# Minibinder mutations against a Lactobacillaceae XRE family transcriptional regulator

Target sequence: MSDLGNKEIMSENIKYYMKSRGIDRNKLVADLNLKYTTVSDWINGKTYPRIDKIELLANYFNIEKIDLVERKLPNVIPVIKTVKIPLLGTIACGDSILAEENIDGYIDEPSTYLPSGKCFYLKAEGFSMKPTIPNGSKVLIRQQNDVEDGEIAAVLLMNNNEATLKRIKRSNGVTFLIPDNSDYSPIIINEDNPARILGKAIRIVIEL

Starting binder sequence: MNEKEVEELQKGLEKILEEIFKDAKLDPATLPVAFSPEKETIRLEILDSKVPEEYVEIFKKKAKEALKKIREKR

In silico complex, binder last:
């Protein structure tokens, strides 16, 4: 369901940005040459601004129109409900990477924002994806056979059954595994160095 | 963690984010934060983050201090 046209969401967003910028109703009215009653009706959730006024407000606050139109997600969330996501230690070649022998434990994942599909965690070890993936962080992988160029994938290097996290780049029919840390060299995937994409990295989690 | 402690930690973490992102000129929503009242753990989500590493480290330090202060009041 779209949040578009929701007077209460718009009102909440306008008030949020006014507060964050230290701008009261009178200053907004004066700066944008609007009527006080028009602004008051927006703030009270009585009316919804037309698209030209949404653009005016977005430009004024130096934000995107979508930032006014859609519901803002909370910045900090207390988590009550979780589900257990397997944390893989080793990945053996076999029918399923989620087989019990591959599971080192479980990570409690907030149920509020669960991704679709089968997921697993990997522990990032090393510095090849610095600063994007810090050493020791947990990386949530959505199991899938392929990723788009520029996305981070969990990749199984078939020659030594080593799982690695790298950014995928394809050029002239050749697949490259790109470390985000420039001190490390790309890995070229070919017939002599075959690889299987295990899934897409969708979250990087640091637990304090 | 009781309701008062949950509210205190949530407000404290929000304030830390606001201070950091005011300095960095970034939206606080670019670093999603969750915490478990039951386990008393704090969790940061980072993927293709535009937040410089130094601000993430500052948040980690201040967040640990905030949780420690709540525990010390017990």
């Amino acid at each position: 369901m779209s949040d578009l046209g929701n007077k209460e969401i718009m009102s909440e967003n306008i008030k949020y940005y006014m507060k964050s910028r230290g701008i009261d109703r009178n200053k907004l009215v004066a700066d944008l040459n609007l009527k006080y009653t028009t602004v008051s009706d927006w703030i009270n959730g009585k009316t919804y601004p037309r698209i030209d006024k949404i653009e005016l407000l977005a430009n004024y606050f130096n934000i995107e129109k979508i930032d006014l139109v859609e519901r803002k997600l909370p910045n900090v969330i207390p988590v009550i409900k979780t589900v257990k996501i397997p944390l893989l230690g080793t990945i053996a070649c076999g029918d399923s990477i989620l087989a019990e022998e591959n599971i080192d434990g479980y990570i409690d994942e907030p149920s509020t924002y669960l991704p679709s599909g089968k997921c697993f965690y990997l522990k990032a070890e090393g510095f090849s994806m610095k600063p994007t993936i810090p050493n020791g962080s947990k990386v949530l992988i959505r199991q899938q056979n392929d990723v788009e160029d520029g996305e981070i994938a969990a990749v199984l290097l078939m020659n030594n059954n080593e799982a690695t996290l790298k950014r995928i780049k394809r050029s002239n029919g050749v697949t490259f595994l790109i470390p985000d840390n420039s001190d490390y060299s790309p890995i070229i995937i070919n017939e002599d160095n075959p690889a299987r994409i295990l899934g897409k990295a969708i979250r990087i989690v640091i637990e304090l | 963690m009781n309701e008062k402690e949950v509210e205190e930690l949530q407000k404290g973490l929000e304030k830390i984010l606001e201070e950091i992102f005011k300095d960095a000129k970034l939206d606080p929503a670019t670093l999603p934060v969750a915490f478990s009242p039951e386990k008393e753990t704090i969790r940061l989500e980072i993927l293709d983050s535009k937040v410089p590493e130094e601000y993430v480290e500052i948040f980690k330090k201040k967040a640990k201090e905030a949780l420690k202060k709540i525990r010390e009041k017990r």

The site on the XRE family regulator centered on two strands, each paired backbone to backbone with a strand of the 74-residue binder. Binder strand 1 ran along target Asn75 to Val79, with helix 1 covering target Val76 and Pro78. Binder strand 2 followed target Ile204 to Leu208, with helix 2 resting on that last leucine.

All structures and outcomes here were computed, and none was tested experimentally. Mutations were made in the binder, each time on the best design so far, called the parent sequence.

1. After Phe35→Ile and Glu53→Asp, the binder was predicted to hold the target more loosely than the parent sequence did. On strand 1, Phe35 had covered target Val76, Ile77 and Pro78, whereas isoleucine kept the backbone pairing but packed only against Val76. In helix 2, Asp53 lost a faint contact with target Lys130. The missing ring was a plausible cause, though it was not isolated.

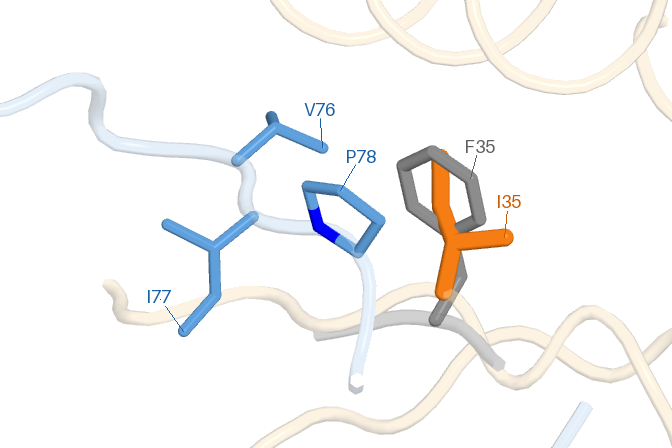
Phe35→Ile, with the old side chain in gray, the new one in orange and target Val76, Ile77 and Pro78 in blue. Here and below, any dashes link polar atoms that lie close in one sampled model; the discussion ignores those that don't recur across predictions.

2. With Glu45→Tyr and Ala63→Glu, the modelled binder appeared to bind about as tightly, and neither mutation was kept. On strand 2, Tyr45 gave up a salt bridge to target Arg203 and lay against target Pro110, Tyr113, Arg203 and Val205. Glu63 in helix 2 leaned on target Leu208. Added packing may have offset lost polar contacts.

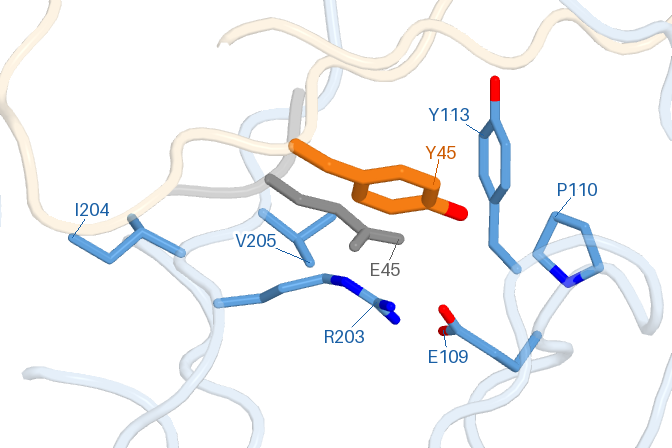
Glu45→Tyr beside target Pro110, Tyr113, Arg203 and Val205.

3. Arg71→Lys left the predicted stability of the complex essentially unchanged and was not kept. Neither residue made lasting target contact from this helix 2 position, and the positive charge was conserved.

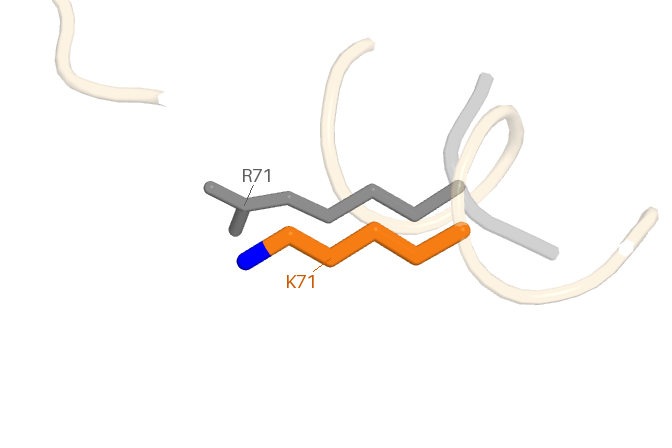
Arg71→Lys, with no target residue near enough to draw.

4. Given Leu13→Met and Ile42→Gly, binding was expected to be greatly diminished, and the binder could no longer be placed reliably. Leu13 in helix 1 had touched target Val76, and Ile42 on strand 2 had paired with and packed against target Leu208. Glycine lacks a side chain and tends to loosen strands, but either mutation could have contributed.

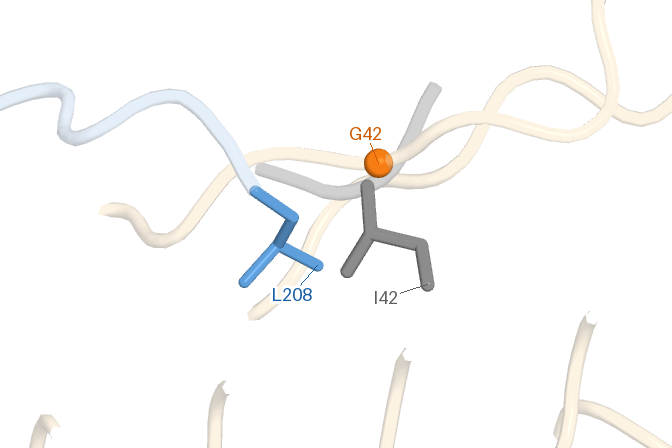
Ile42→Gly beside target Leu208.

5. After Leu17→Arg and Lys64→Arg, the predicted hold was looser than that of the parent sequence. In helix 1, Leu17 had grazed target Asn75 and Val76, while arginine settled against Asn75 alone. In helix 2, Arg64 only brushed target Leu208, where lysine had packed. This design could not separate the two effects.

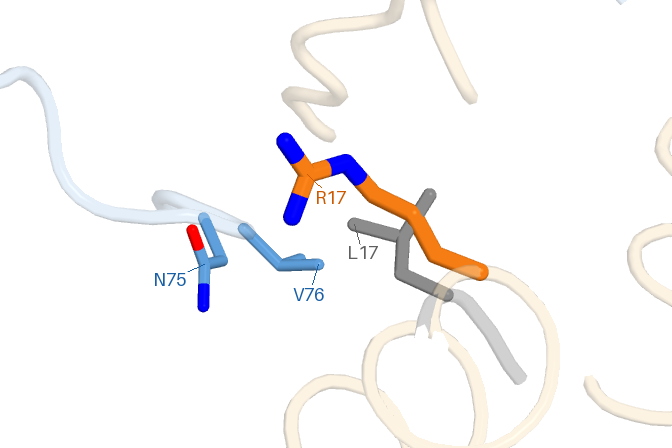
Leu17→Arg beside target Asn75 and Val76.

6. With Glu53→Gln, the binder appeared to bind less tightly in the model. Glu53 had lain just within reach of target Lys130 and Pro131, and glutamine made no stable contact. Neutralizing the acid may have removed a weak attraction to that lysine.

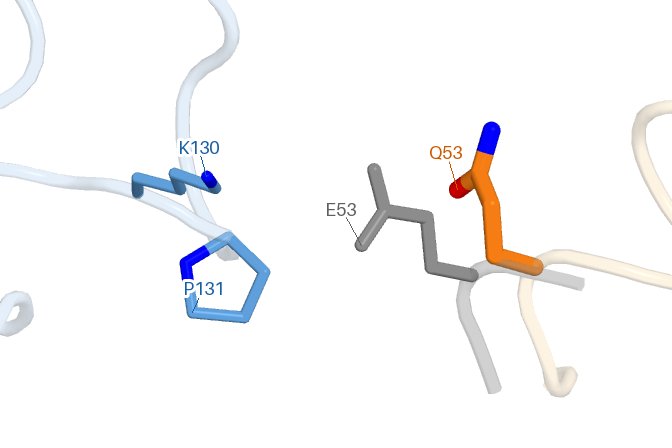
Glu53→Gln near target Lys130 and Pro131.

7. Val6→Ile with Phe35→Ala was predicted to destabilize the complex severely, leaving no trustworthy binding arrangement. Val6 in helix 1 had shared target Pro78 with binder Phe35. Alanine could not fill the ring's space, which fit design 1, although position 35 again did not change alone.

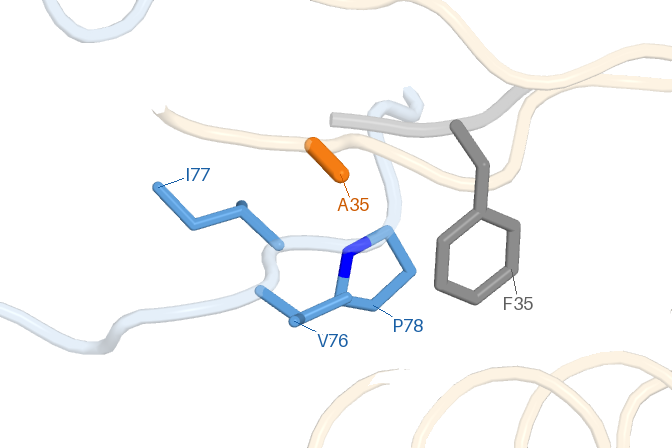
Phe35→Ala, laid onto the parent sequence's pose, beside target Val76, Ile77 and Pro78.

8. Given Leu17→Arg alone, the model expected diminished binding. Arginine replaced leucine's glancing contacts with packing and a hydrogen bond to target Asn75, so the contacts did not explain the loss. A charge may have been costly beside the nonpolar cluster around target Val76.

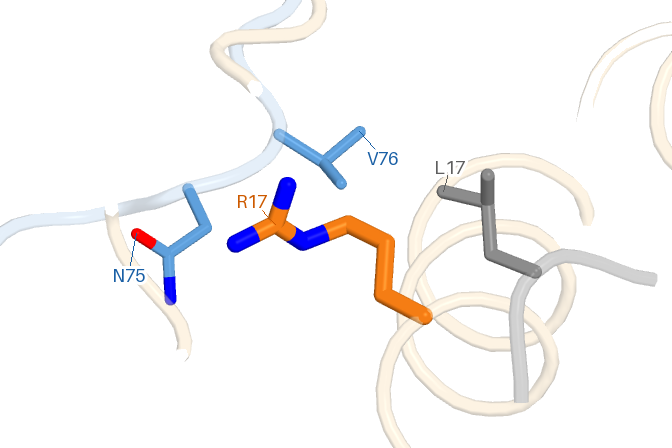
Leu17→Arg with target Asn75 and Val76.

9. After Arg43→Tyr and Leu44→Ser, both on strand 2, the binder was predicted to hold on far more loosely. Tyr43 still met target Val205 but lost arginine's salt bridge to target Glu109, hydrogen bond to Tyr121 and contact with Pro110. Ser44 kept the backbone bond to target Ile206 without leucine's packing. Strand pairing alone seemed insufficient.

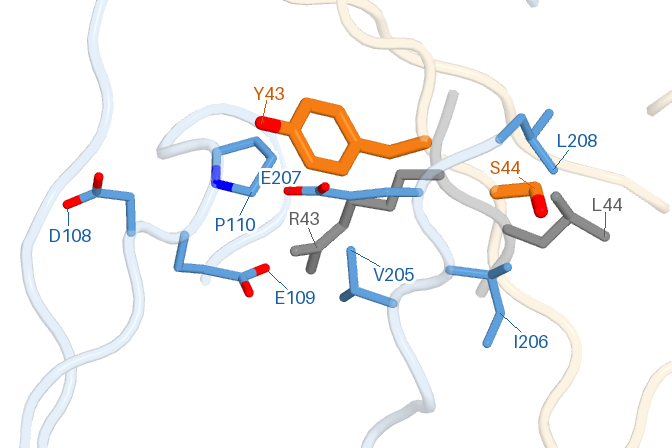
Arg43→Tyr and Leu44→Ser near target Glu109, Pro110, Val205 and Ile206.

10. With Leu31→Asp, the modelled binder appeared to bind less tightly. This strand 1 position lost its light touch on target Asn75, and binder Val33 stopped packing against target Val76. Aspartate is a poor strand former and may have unsettled the segment.

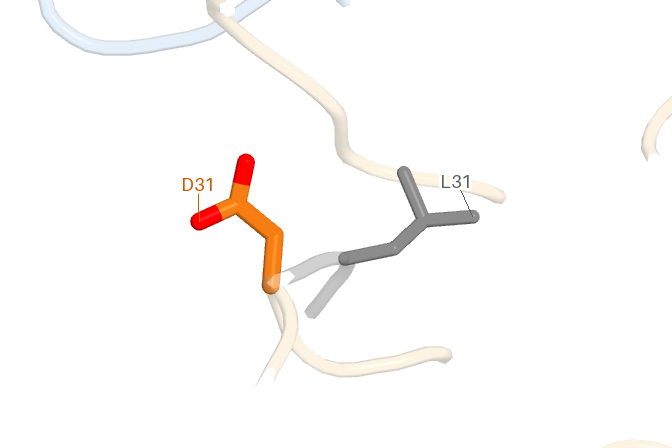
Leu31→Asp, with no target residue close enough to show.

11. Asp48→Ser left the computed complex about as stable and was not carried forward. The loop aspartate had only skimmed target Arg167, so losing that contact apparently cost little.

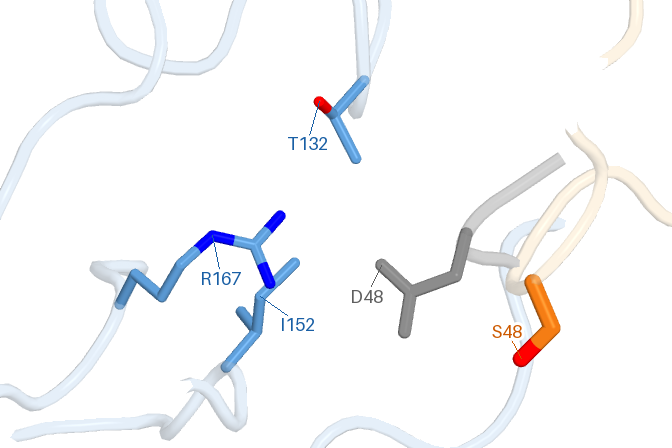
Asp48→Ser near target Thr132, Ile152 and Arg167.

12. Given Leu13→Gly and Leu44→Trp, the model expected diminished binding. The binder shifted, and Trp44 paired with target Ile204 instead of Ile206 while packing against both. Gly13 lost target Val76, and binder Val33 lost its strand pairing. The bulky ring, the missing leucine or both may have driven the slip.

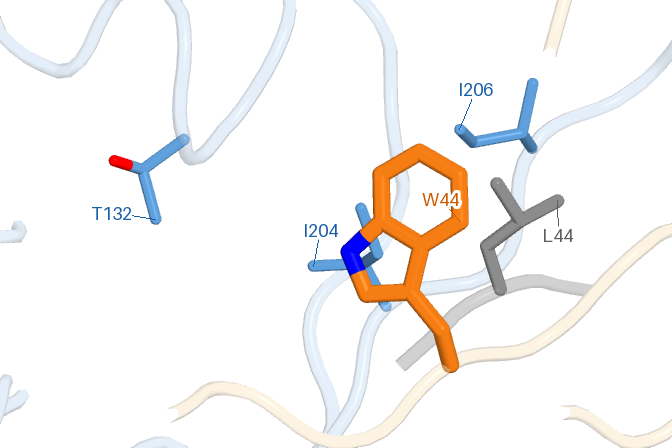
Leu44→Trp, with the old binder laid onto the new pose, near target Thr132, Ile204 and Ile206.

13. After Val33→Ala and Leu44→His, the predicted hold was far looser than that of the parent sequence. Both positions kept their backbone bonds, but Ala33 on strand 1 no longer packed against target Val76. His44 lay against target Ile206 and Leu208, a nonpolar surface that probably suited its polar ring poorly.

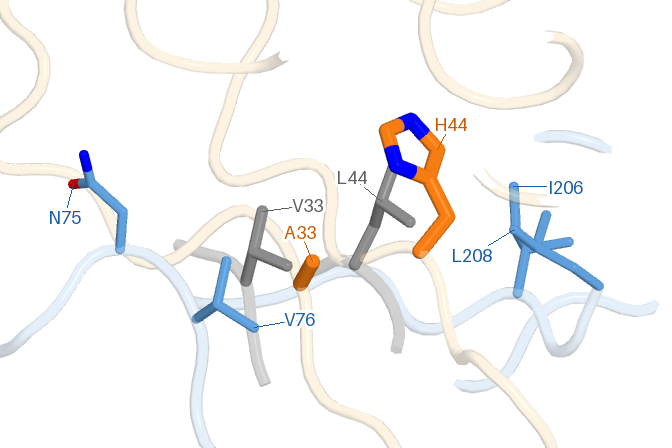
Leu44→His and Val33→Ala with target Asn75, Val76, Ile206 and Leu208.

14. With Val6→Trp and Val33→Ile, the binder appeared to bind less tightly in the model. Like the valines before them, Trp6 touched target Pro78 and Ile33 touched target Val76. The extra bulk found no new partners, and the contacts left the decline unexplained.

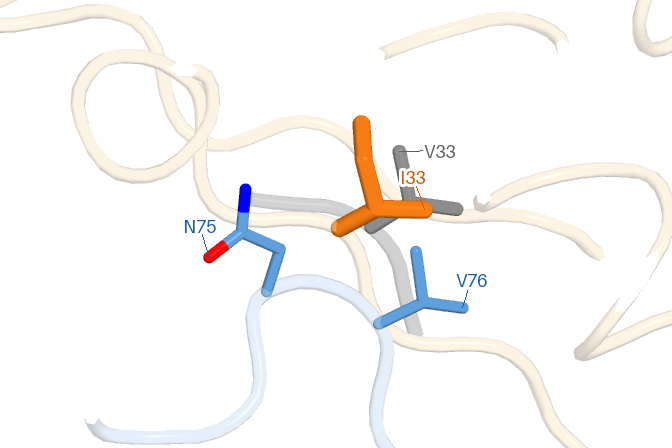
Val33→Ile beside target Asn75 and Val76.

15. Val33→Ala with Lys50→Val was predicted to stabilize the complex, and this design became the parent sequence. Lys50 had made no lasting contact from its loop, whereas valine rested on target Pro131 and Thr132. Ala33 kept its strand pairing and, this time, its contact with target Val76. The new nonpolar loop contact was a plausible source of the gain, but neither mutation was tried alone.

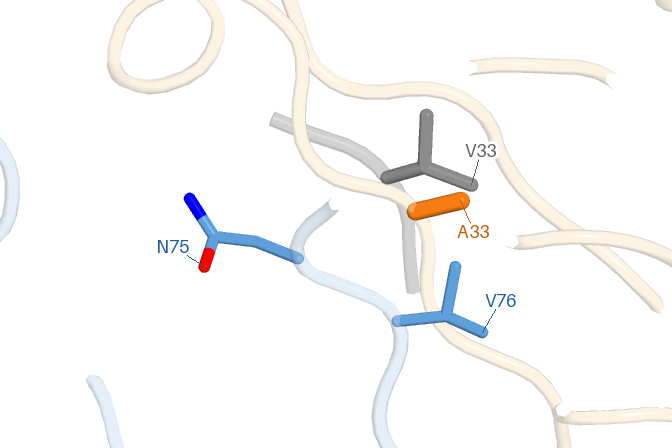
Val33→Ala beside target Asn75 and Val76.

16. Given Pro32→Met, the model expected improved binding, and the mutation joined the parent sequence. On strand 1, proline had met only target Asn75, while methionine also reached target Tyr16, Ile77 and Tyr113. The backbones of binder Pro28 and Leu31 gained hydrogen bonds to target Asn75. The long, flexible side chain probably suited this partly aromatic patch, and removing proline may have let the backbone adjust.

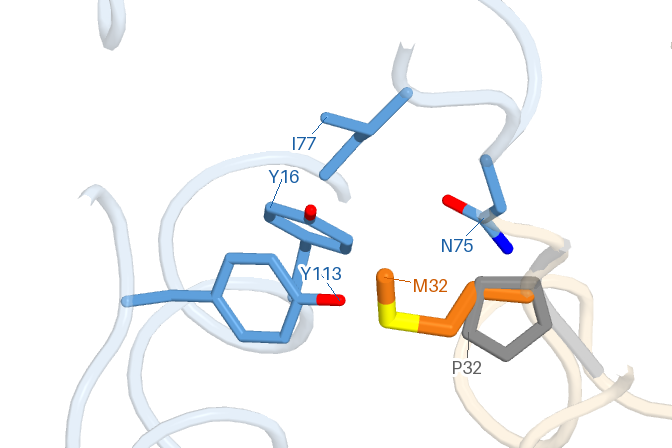
Pro32→Met among target Tyr16, Asn75, Ile77 and Tyr113.

17. After Ile46→Val, the binder was predicted to hold on more loosely than the parent sequence did. Valine kept the strand 2 backbone bond to target Ile204, but neighboring binder Glu45 lost its hydrogen bond and packing with target Tyr113. The cost of the shorter side chain may therefore have been indirect.

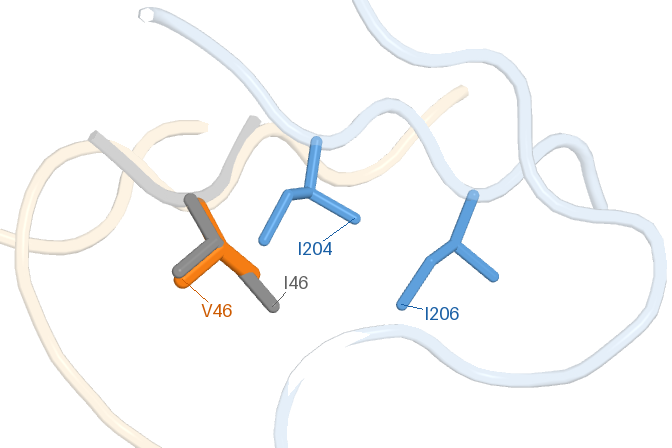
Ile46→Val beside target Ile204 and Ile206.

Design 16 was the best overall. It carried Pro32→Met, Val33→Ala and Lys50→Val, had a confidently modelled interface and was predicted to bind far better than the starting binder.

Final sequence: MNEKEVEELQKGLEKILEEIFKDAKLDPATLMAAFSPEKETIRLEILDSVVPEEYVEIFKKKAKEALKKIREKR

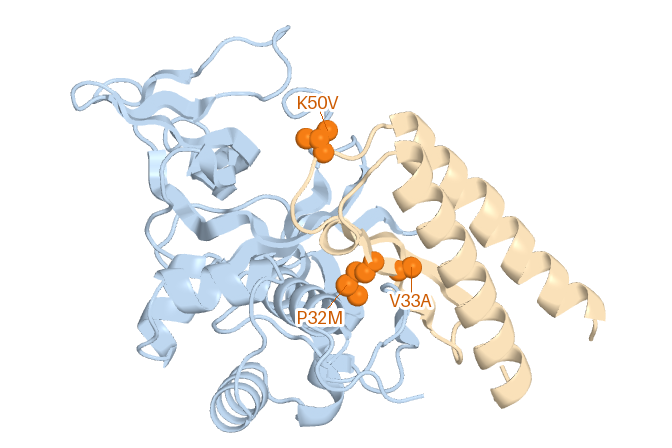
The final complex, with the target in pale blue, the binder in pale orange and side chains that differ from the start as orange spheres.

The predictions favored a binder that paired with both target strands, through positions 33 and 35 on one side and 42, 44 and 46 on the other. They favored nonpolar side chains around that pairing: an aromatic ring at 35 over target Val76 to Pro78, leucine at 13, 17, 31 and 44, and isoleucine at 42 and 46. The best design added a flexible methionine at 32 toward target Tyr16 and Tyr113 and a compact valine at 50 against target Pro131 and Thr132, with alanine sufficing at 33. It retained binder Arg43 opposite target Glu109, and glutamate at 53.

The predictions disfavored designs with a smaller residue at 35 or 46, glycine at 13 or 42, a polar or very bulky residue at 44, arginine at 17 or aspartate at 31. Preferences at 17, 31, 32, 46 and 53 rested on single mutations, while the others came from paired changes and were less certain.